Student: The target is outer membrane protein assembly factor BamE from Hahella: MTKTKAFLLSLSLAFSALQAHAHPNHDRLQSIPEETAQDRGDFVMKKMVGAKRLDASWTHAERVETLYMDKGEEHLWRVSYKNSSAADAVKQTFFIFLDDNGNYVTSNYTGQP

The starting binder is a nanobody, numbered sequentially rather than by an antibody scheme: QVKLEESGGGLVQAGGSLRLSCAASERLNFFNNVAWFRQAPGAEREFVAVINLRSGSTYYADSVKGRFTISRDNAKVTVYLQMNNLKREDTAVYFCAVSVFPDLTVGAEQYAYWGQGTQVTVSS

Here is the predicted structure of the unmutated complex.
């Protein structure tokens, strides 16, 4: 489940079961908005191509996923880009990892930081 | 868009010192590295020094090592280049630039935004 149900206890004219009603982004005040993470990811992708860290075929890559990874002590945005023009099939999805301020941390083709 | 403005250039005698400043229009929170480059007339832009804004780690071109020091203020809005024992070969327009990449890079293509430059002229 990518999100806790938004029907908090308000569904609960019958409040018989109290499940965790955490907002999907309960730590949002400690991180940038999702749209900012997407804009920063797009900017970094452009710089990756311009810096020749990615070949020119990545110029038109499509952003396909934006995920906030809250695992243990590490909090990272993962912004994912698909380039079906890449010759190597295992290198058709590229992952940009950003910190809570939107700063570039790392990137790879595996999706694991 | 972040804007960078260099200042502190001017005319100085060989053996003298200058301190350049690179001021940003906003905090440099979204960038990992700030570098100085320079360009003499008719030459390509060359790397001078870089500082990582997070770690404080630095790297210098061999031609300036021991004479130049790059530093930052605690607020990370201004980066400085202290230039000591200046030589005629140091005459150039000096540019500051910022990069999103965290590795200390010397290639100009690695830098996203650039200032307009400040002239440094070292007389004999």
């Amino acid at each position: 489940m990518t999100k806790t149900k938004a029907f908090l206890l308000s569904l609960s004219l019958a409040f018989s079961a109290l499940q965790a009603h955490a907002h999907p982004n309960h730590d949002r005040l400690q991180s940038i908005p999702e749209e900012t993470a997407q804009d920063r990811g797009d900017f970094v992708m452009k710089k990756m191509v311009g810096a020749k860290r990615l070949d020119a075929s990545w110029t038109h890559a499509e952003r396909v996923e934006t995920l906030y990874m809250d695992k243990g002590e590490e909090h990272l945005w993962r912004v994912s880009y698909k380039n079906s023009s890449a010759a190597d099939a295992v290198k058709q999805t590229f992952f940009i990892f950003l910190d809570d301020n939107g700063n570039y941390v790392t990137s790879n083709y595996t999706g694991q930081p | 868009q972040v804007k960078l403005e260099e200042s502190g250039g001017g005319l100085v005698q060989a053996g003298g010192s200058l301190r350049l400043s690179c001021a940003a229009s906003e905090r440099l929170n979204f960038f990992n590295n700030v570098a100085w480059f320079r360009q003499a007339p008719g030459a390509e832009r060359e790397f001078v020094a870089v500082i990582n804004l997070r770690s404080g780690s630095t790297y210098y071109a061999d031609s300036v090592k021991g004479r130049f020091t790059i530093s930052r203020d605690n607020a990370k809005v201004t980066v400085y280049l202290q230039m000591n024992n200046l030589k005629r070969e140091d005459t150039a327009v000096y540019f500051c630039a910022v990069s999103v990449f965290p590795d200390l890079t010397v290639g100009a293509e690695q830098y996203a935004y650039w200032g307009q430059g400040t002239q440094v002229t070292v007389s004999s």

Tutor: All structures and binding changes here are computed predictions, with no measurement to confirm them.

Student: Would the F101L variant, in the binder's CDR3, bind better or worse than the starting design?

Tutor: Far worse, by prediction. F101 rests against target K47, M48, A51, R53 and Y104, whereas leucine yields no reliable pose. The broad aromatic ring may fill this patch in a way leucine cannot. The starting design remains the baseline.

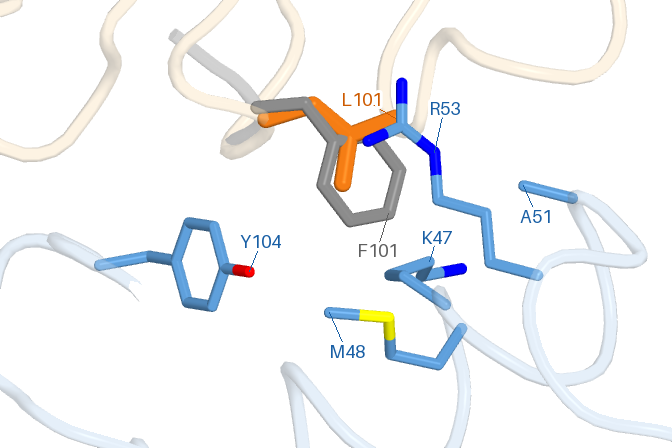
F101L overlaid on the baseline pose, with the old side chain gray, the new one orange, and target K47, M48, A51, R53 and Y104 blue. Here and below, any dashes link polar atoms that lie close in one sampled model; the description keeps to bonds found in a majority of the models.

Student: Does F30Y, in CDR1, weaken binding?

Tutor: No, predicted binding looks unaffected. F30 lies against target R40, N101 and G102 and has a backbone hydrogen bond to target N103. Tyrosine gives up the N101 and G102 contacts but adds a backbone hydrogen bond to R40, possibly an even trade. The baseline keeps F30.

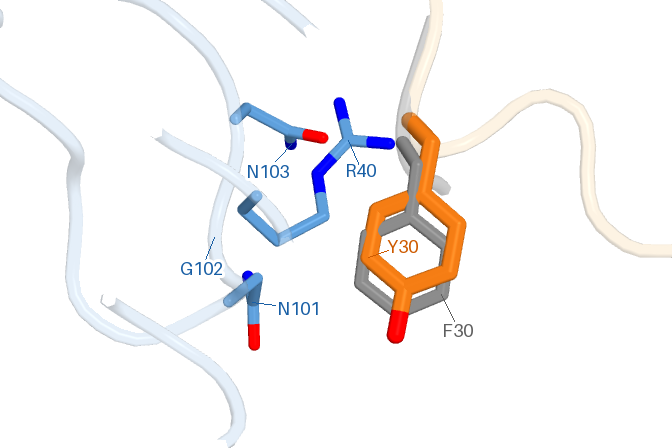
F30Y beside target R40, N101, G102 and N103.

Student: Is the F30H variant's binding stronger or weaker?

Tutor: Weaker, in the model. Histidine retains the packing against target R40 and the backbone bond to N103, and adds another hydrogen bond to N103. That apparently fails to repay the packing lost at target N101 and G102, and the mutation is dropped.

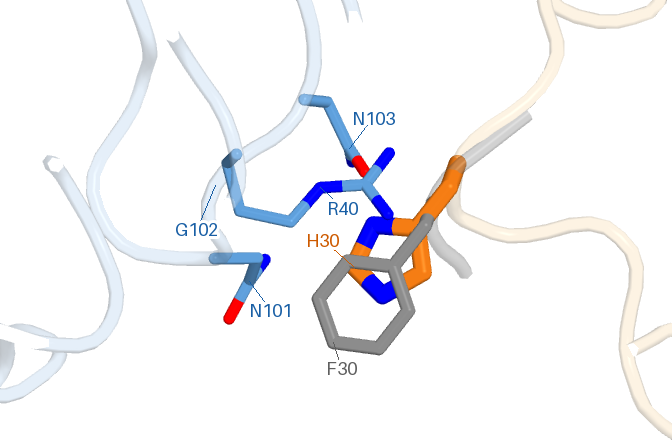
F30H with target R40, N101, G102 and N103.

Student: Would Y113S, in CDR3, bind better or worse than the baseline?

Tutor: Neither; it is predicted to be about the same. Y113 leans on target F43, while serine has no lasting target contact. Binder V100 gains packing against target K47, which may compensate. The baseline is unchanged.

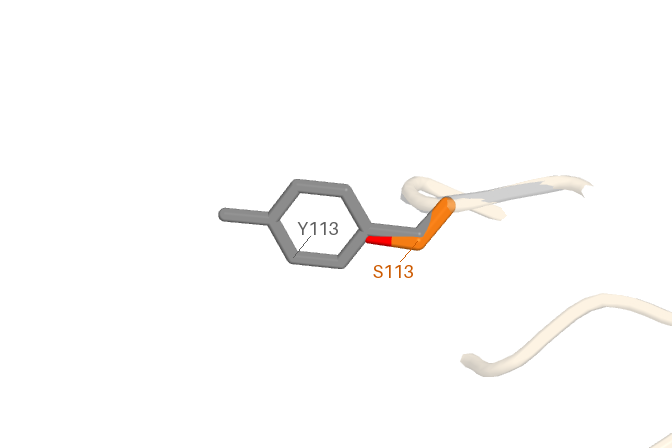
Y113S, with the baseline overlaid on the variant's pose and no target residue near enough to draw.

Student: Does N29Y, in CDR1, weaken binding?

Tutor: No, computed binding is about level. N29 has a backbone hydrogen bond to target N103, which tyrosine only grazes. That suggests the bond is dispensable, but the ring brings no evident benefit, and N29 stays.

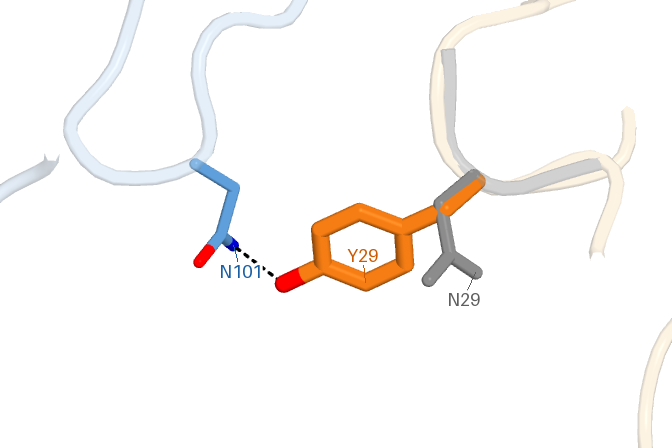
N29Y near target N101, shown in the variant's pose.

Student: Which word fits binding with F30G: stronger or weaker?

Tutor: Stronger, by prediction. Glycine keeps the backbone hydrogen bond to target N103 while shedding the ring's contacts with target R40, N101 and G102. Binder N29 loses its own bond to N103, and binder V100 gains packing against target K47. Less bulk or a freer backbone may let the binder settle more comfortably. F30G joins the baseline.

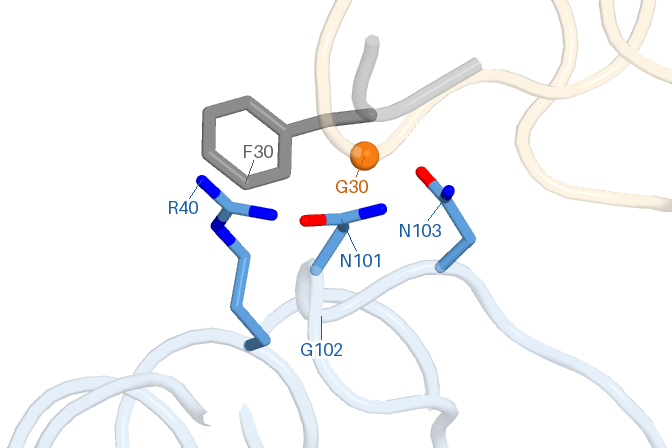
F30G beside target R40, N101, G102 and N103.

Student: Would P102V, in CDR3, bind better or worse than this baseline?

Tutor: Better, the model says. Proline sits against target Y104; valine keeps that contact and also reaches V105, in a target strand. A branched nonpolar side chain may fit this hydrophobic surface better, though releasing proline's backbone constraint could also help. The baseline now carries F30G+P102V.

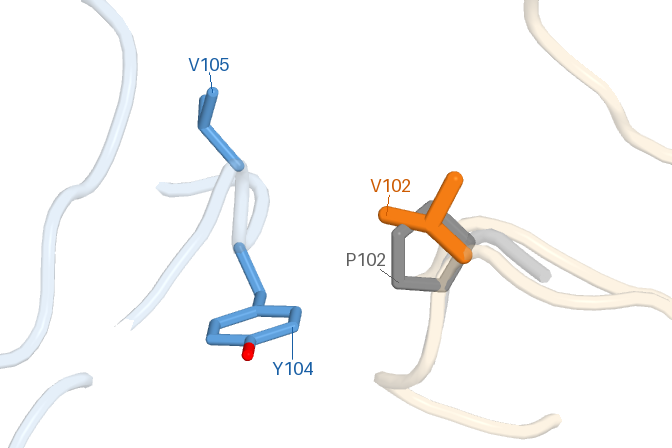
P102V with target Y104 and V105.

Student: Does F101G weaken binding?

Tutor: Yes, the predicted loss is large. In the baseline, F101 covers target K47, M48, A51 and R53. Glycine removes the side chain, and no dependable pose emerges. As with leucine, the likely problem is too little surface to cover methionine, alanine and the hydrocarbon stems of lysine and arginine. F101 stays.

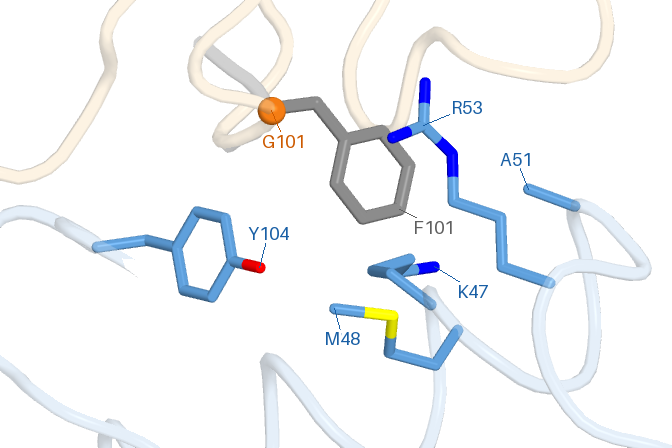
F101G overlaid on the baseline pose, with target K47, M48, A51, R53 and Y104.

Student: Is binding stronger or weaker with E109L, in CDR3?

Tutor: It is predicted to be much weaker. E109 only brushes target G50 and A51, yet the leucine variant cannot be placed with confidence. Such faint contacts do not explain so large an effect. The baseline keeps glutamate.

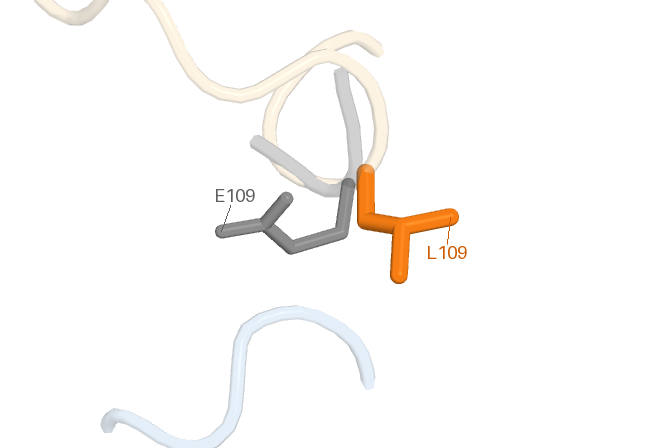
E109L overlaid on the baseline pose, with no target residue near enough to draw.

Student: Would F101Y bind better or worse than the baseline?

Tutor: Far worse, as modelled. Phenylalanine's packing against target K47, M48, A51 and R53 gives way to an uncertain pose. Tyrosine adds only a hydroxyl, so the site may lack room for it or a partner to bond with it. Together with leucine and glycine, this suggests a close fit to phenylalanine, which is retained.

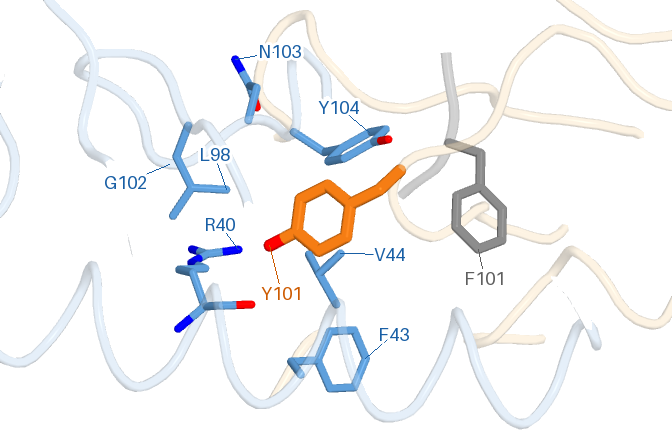
F101Y overlaid on the baseline pose, with target residues including R40, F43, V44 and Y104.

Student: Does F31L, in CDR1, weaken binding?

Tutor: Yes, predicted binding falls sharply. F31 lies against target F43, but leucine makes no persistent contact, and binder V100 also loses its packing against target V44. Leucine may lack the reach and flat face needed to pair with the target's ring. F31 stays.

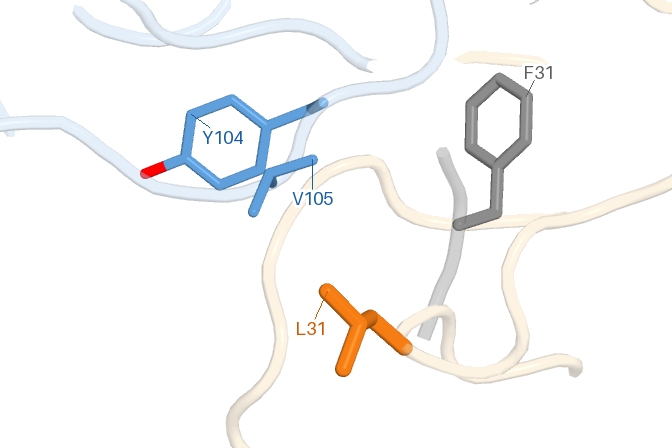
F31L in the variant's pose, with target Y104 and V105.

Student: And G30Q: stronger or weaker?

Tutor: Weaker, by computation. Glutamine forms a hydrogen bond to target R40 in place of glycine's backbone bond to target N103, while binder N29 regains its bond to N103. However, binder V100 loses contact with target V44, and binder A112 with target F43. A side chain here may shift CDR3 against the target helix. The baseline keeps glycine.

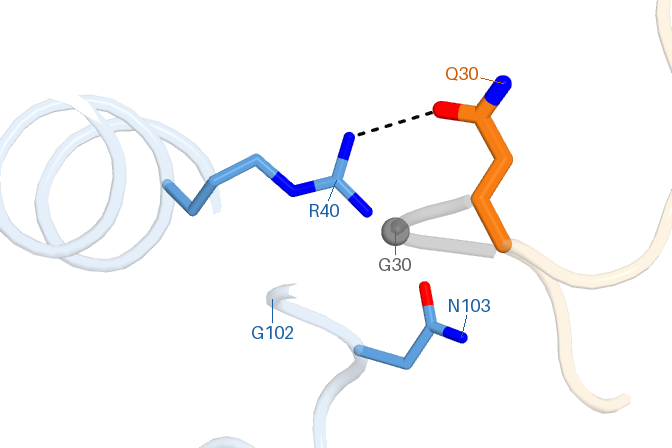
G30Q beside target R40, G102 and N103.

Student: Would E109Q bind better or worse than the baseline?

Tutor: It is expected to bind far worse. Glutamate's light touch on target G50 and A51 is again replaced by an unreliable pose. Glutamine has nearly the same shape but, like leucine, is neutral, so the negative charge may matter. The contacts do not show why. E109 stays.

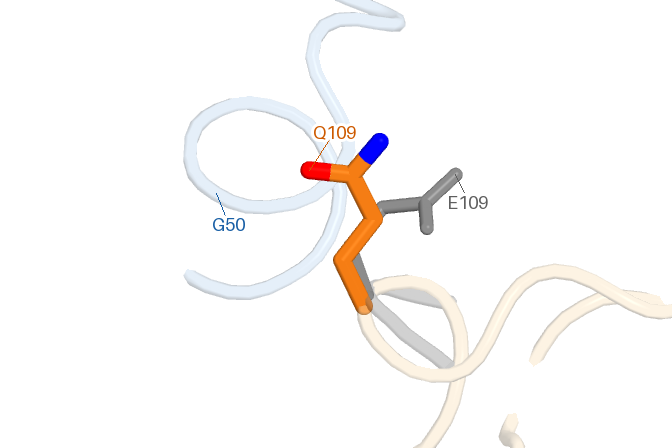
E109Q overlaid on the baseline pose, near target G50.

Student: Does G30V weaken binding?

Tutor: Yes, greatly, in the prediction. Valine keeps the backbone bond to target N103 and adds packing against target R40 and F43. Yet, as with glutamine, binder V100 and A112 lose their respective contacts with target V44 and F43. Local gains seem to come at the cost of CDR3's fit, and the mutation is set aside.

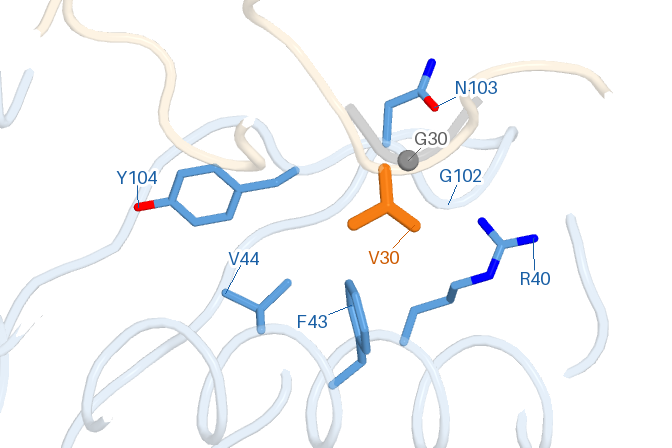
G30V in the variant's pose, with target R40, F43, V44, G102, N103 and Y104.

Student: Is binding stronger or weaker with N33L, in CDR1?

Tutor: Stronger, according to the model. Neither asparagine nor leucine makes a stable contact with the target, so the contacts leave this gain unexplained. Leucine might support the binding loops from within the nanobody, but that is conjecture. The baseline becomes F30G+N33L+P102V.

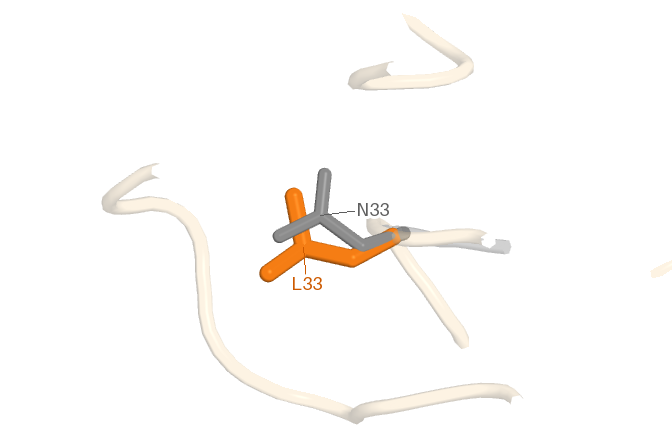
N33L, with no target residue near enough to draw.

Student: Would D103G, in CDR3, bind better or worse than that baseline?

Tutor: Far worse, by prediction. Binder D103 forms a salt bridge with target R53. Glycine removes the carboxylate, and no trustworthy pose remains. The charge pair probably helps position CDR3, though extra loop flexibility could also hurt. D103 stays.

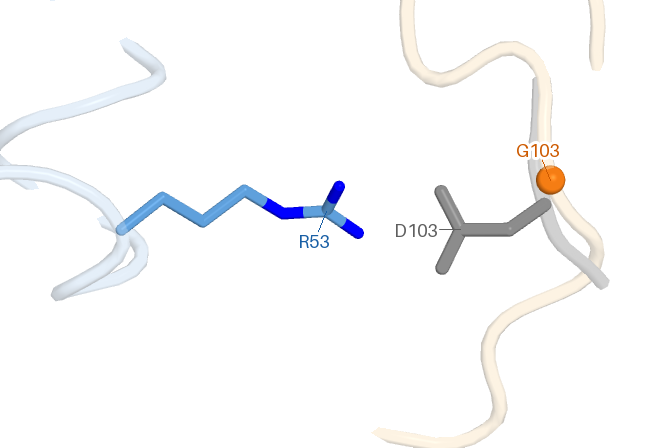
D103G overlaid on the baseline pose, with target R53.

Student: Does R54E, in the binder's CDR2, weaken binding?

Tutor: Yes, it is predicted to. R54 has a salt bridge to target D99 and a hydrogen bond to target N103 in the starting design, but only skims N103 in the baseline. Glutamate holds no regular contact. Repulsion from D99 is possible, although the baseline's contacts do not establish it. R54 is kept.

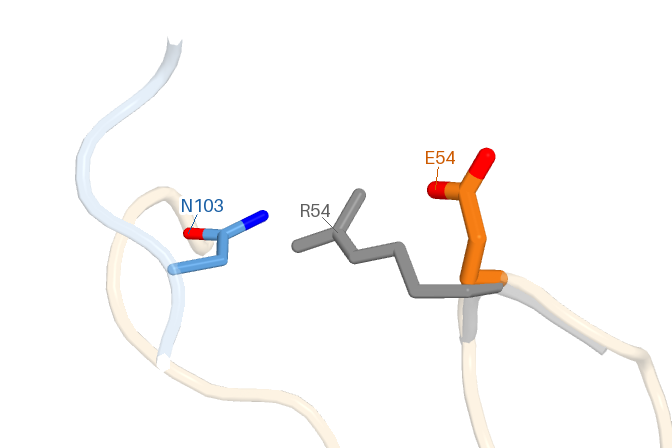
R54E near target N103.

Student: Which describes binding with F31A: stronger or weaker?

Tutor: Much weaker, as computed. Alanine removes the ring that meets target F43, and the variant has no convincing pose. With leucine also faring badly, this position appears to need more than a smaller nonpolar side chain can offer. The baseline stands.

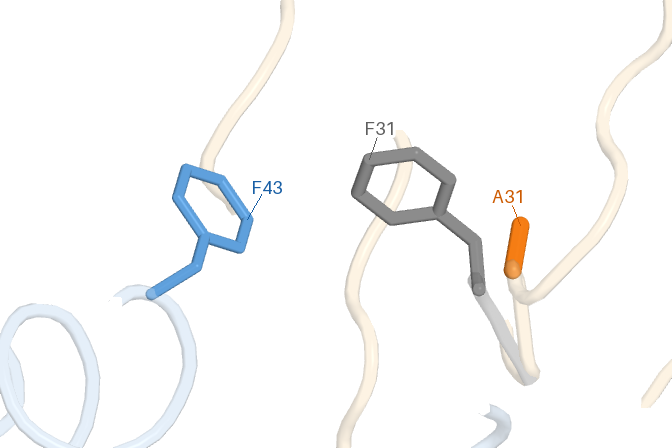
F31A overlaid on the baseline pose, with target F43.

Student: Which design is best overall?

Tutor: F30G+N33L+P102V, which is predicted to bind far better than the starting design and has a confidently modelled interface. Its sequence is: QVKLEESGGGLVQAGGSLRLSCAASERLNGFNLVAWFRQAPGAEREFVAVINLRSGSTYYADSVKGRFTISRDNAKVTVYLQMNNLKREDTAVYFCAVSVFVDLTVGAEQYAYWGQGTQVTVSS

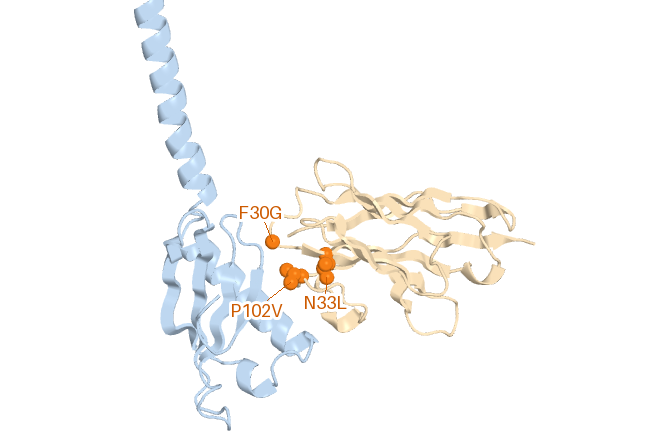
The final complex, with the target pale blue, the binder pale orange and the side chains that differ from the start as orange spheres.

Student: What does this target want from a binder?

Tutor: The predictions favor nonpolar packing along the target's helical surface from F43 to A51. Phenylalanine is preferred at binder position 31, against target F43, and at binder position 101, against target K47, M48, A51 and R53. Binder V100 and A112 extend that packing, while Y113 seems more replaceable. Valine suits binder position 102 beside target Y104, although its contact with target V105 does not persist in the final model.

Polar contacts surround this patch. Binder D103 supplies a negative charge for target R53, and binder Q110 hydrogen bonds to R53 and the backbone of A51. In CDR1, G30 and N32 hydrogen bond to target N103 and the Y104 backbone, respectively. The predictions also favor leucine at binder position 33, glutamate at 109 and arginine at 54, despite little or no direct contact.

On the binder, they argue against shrinking F31 or F101, adding a hydroxyl to F101, removing the charge of D103 or E109, or reversing that of R54. At position 30 they favor glycine over every side chain tried, even those that add contacts of their own.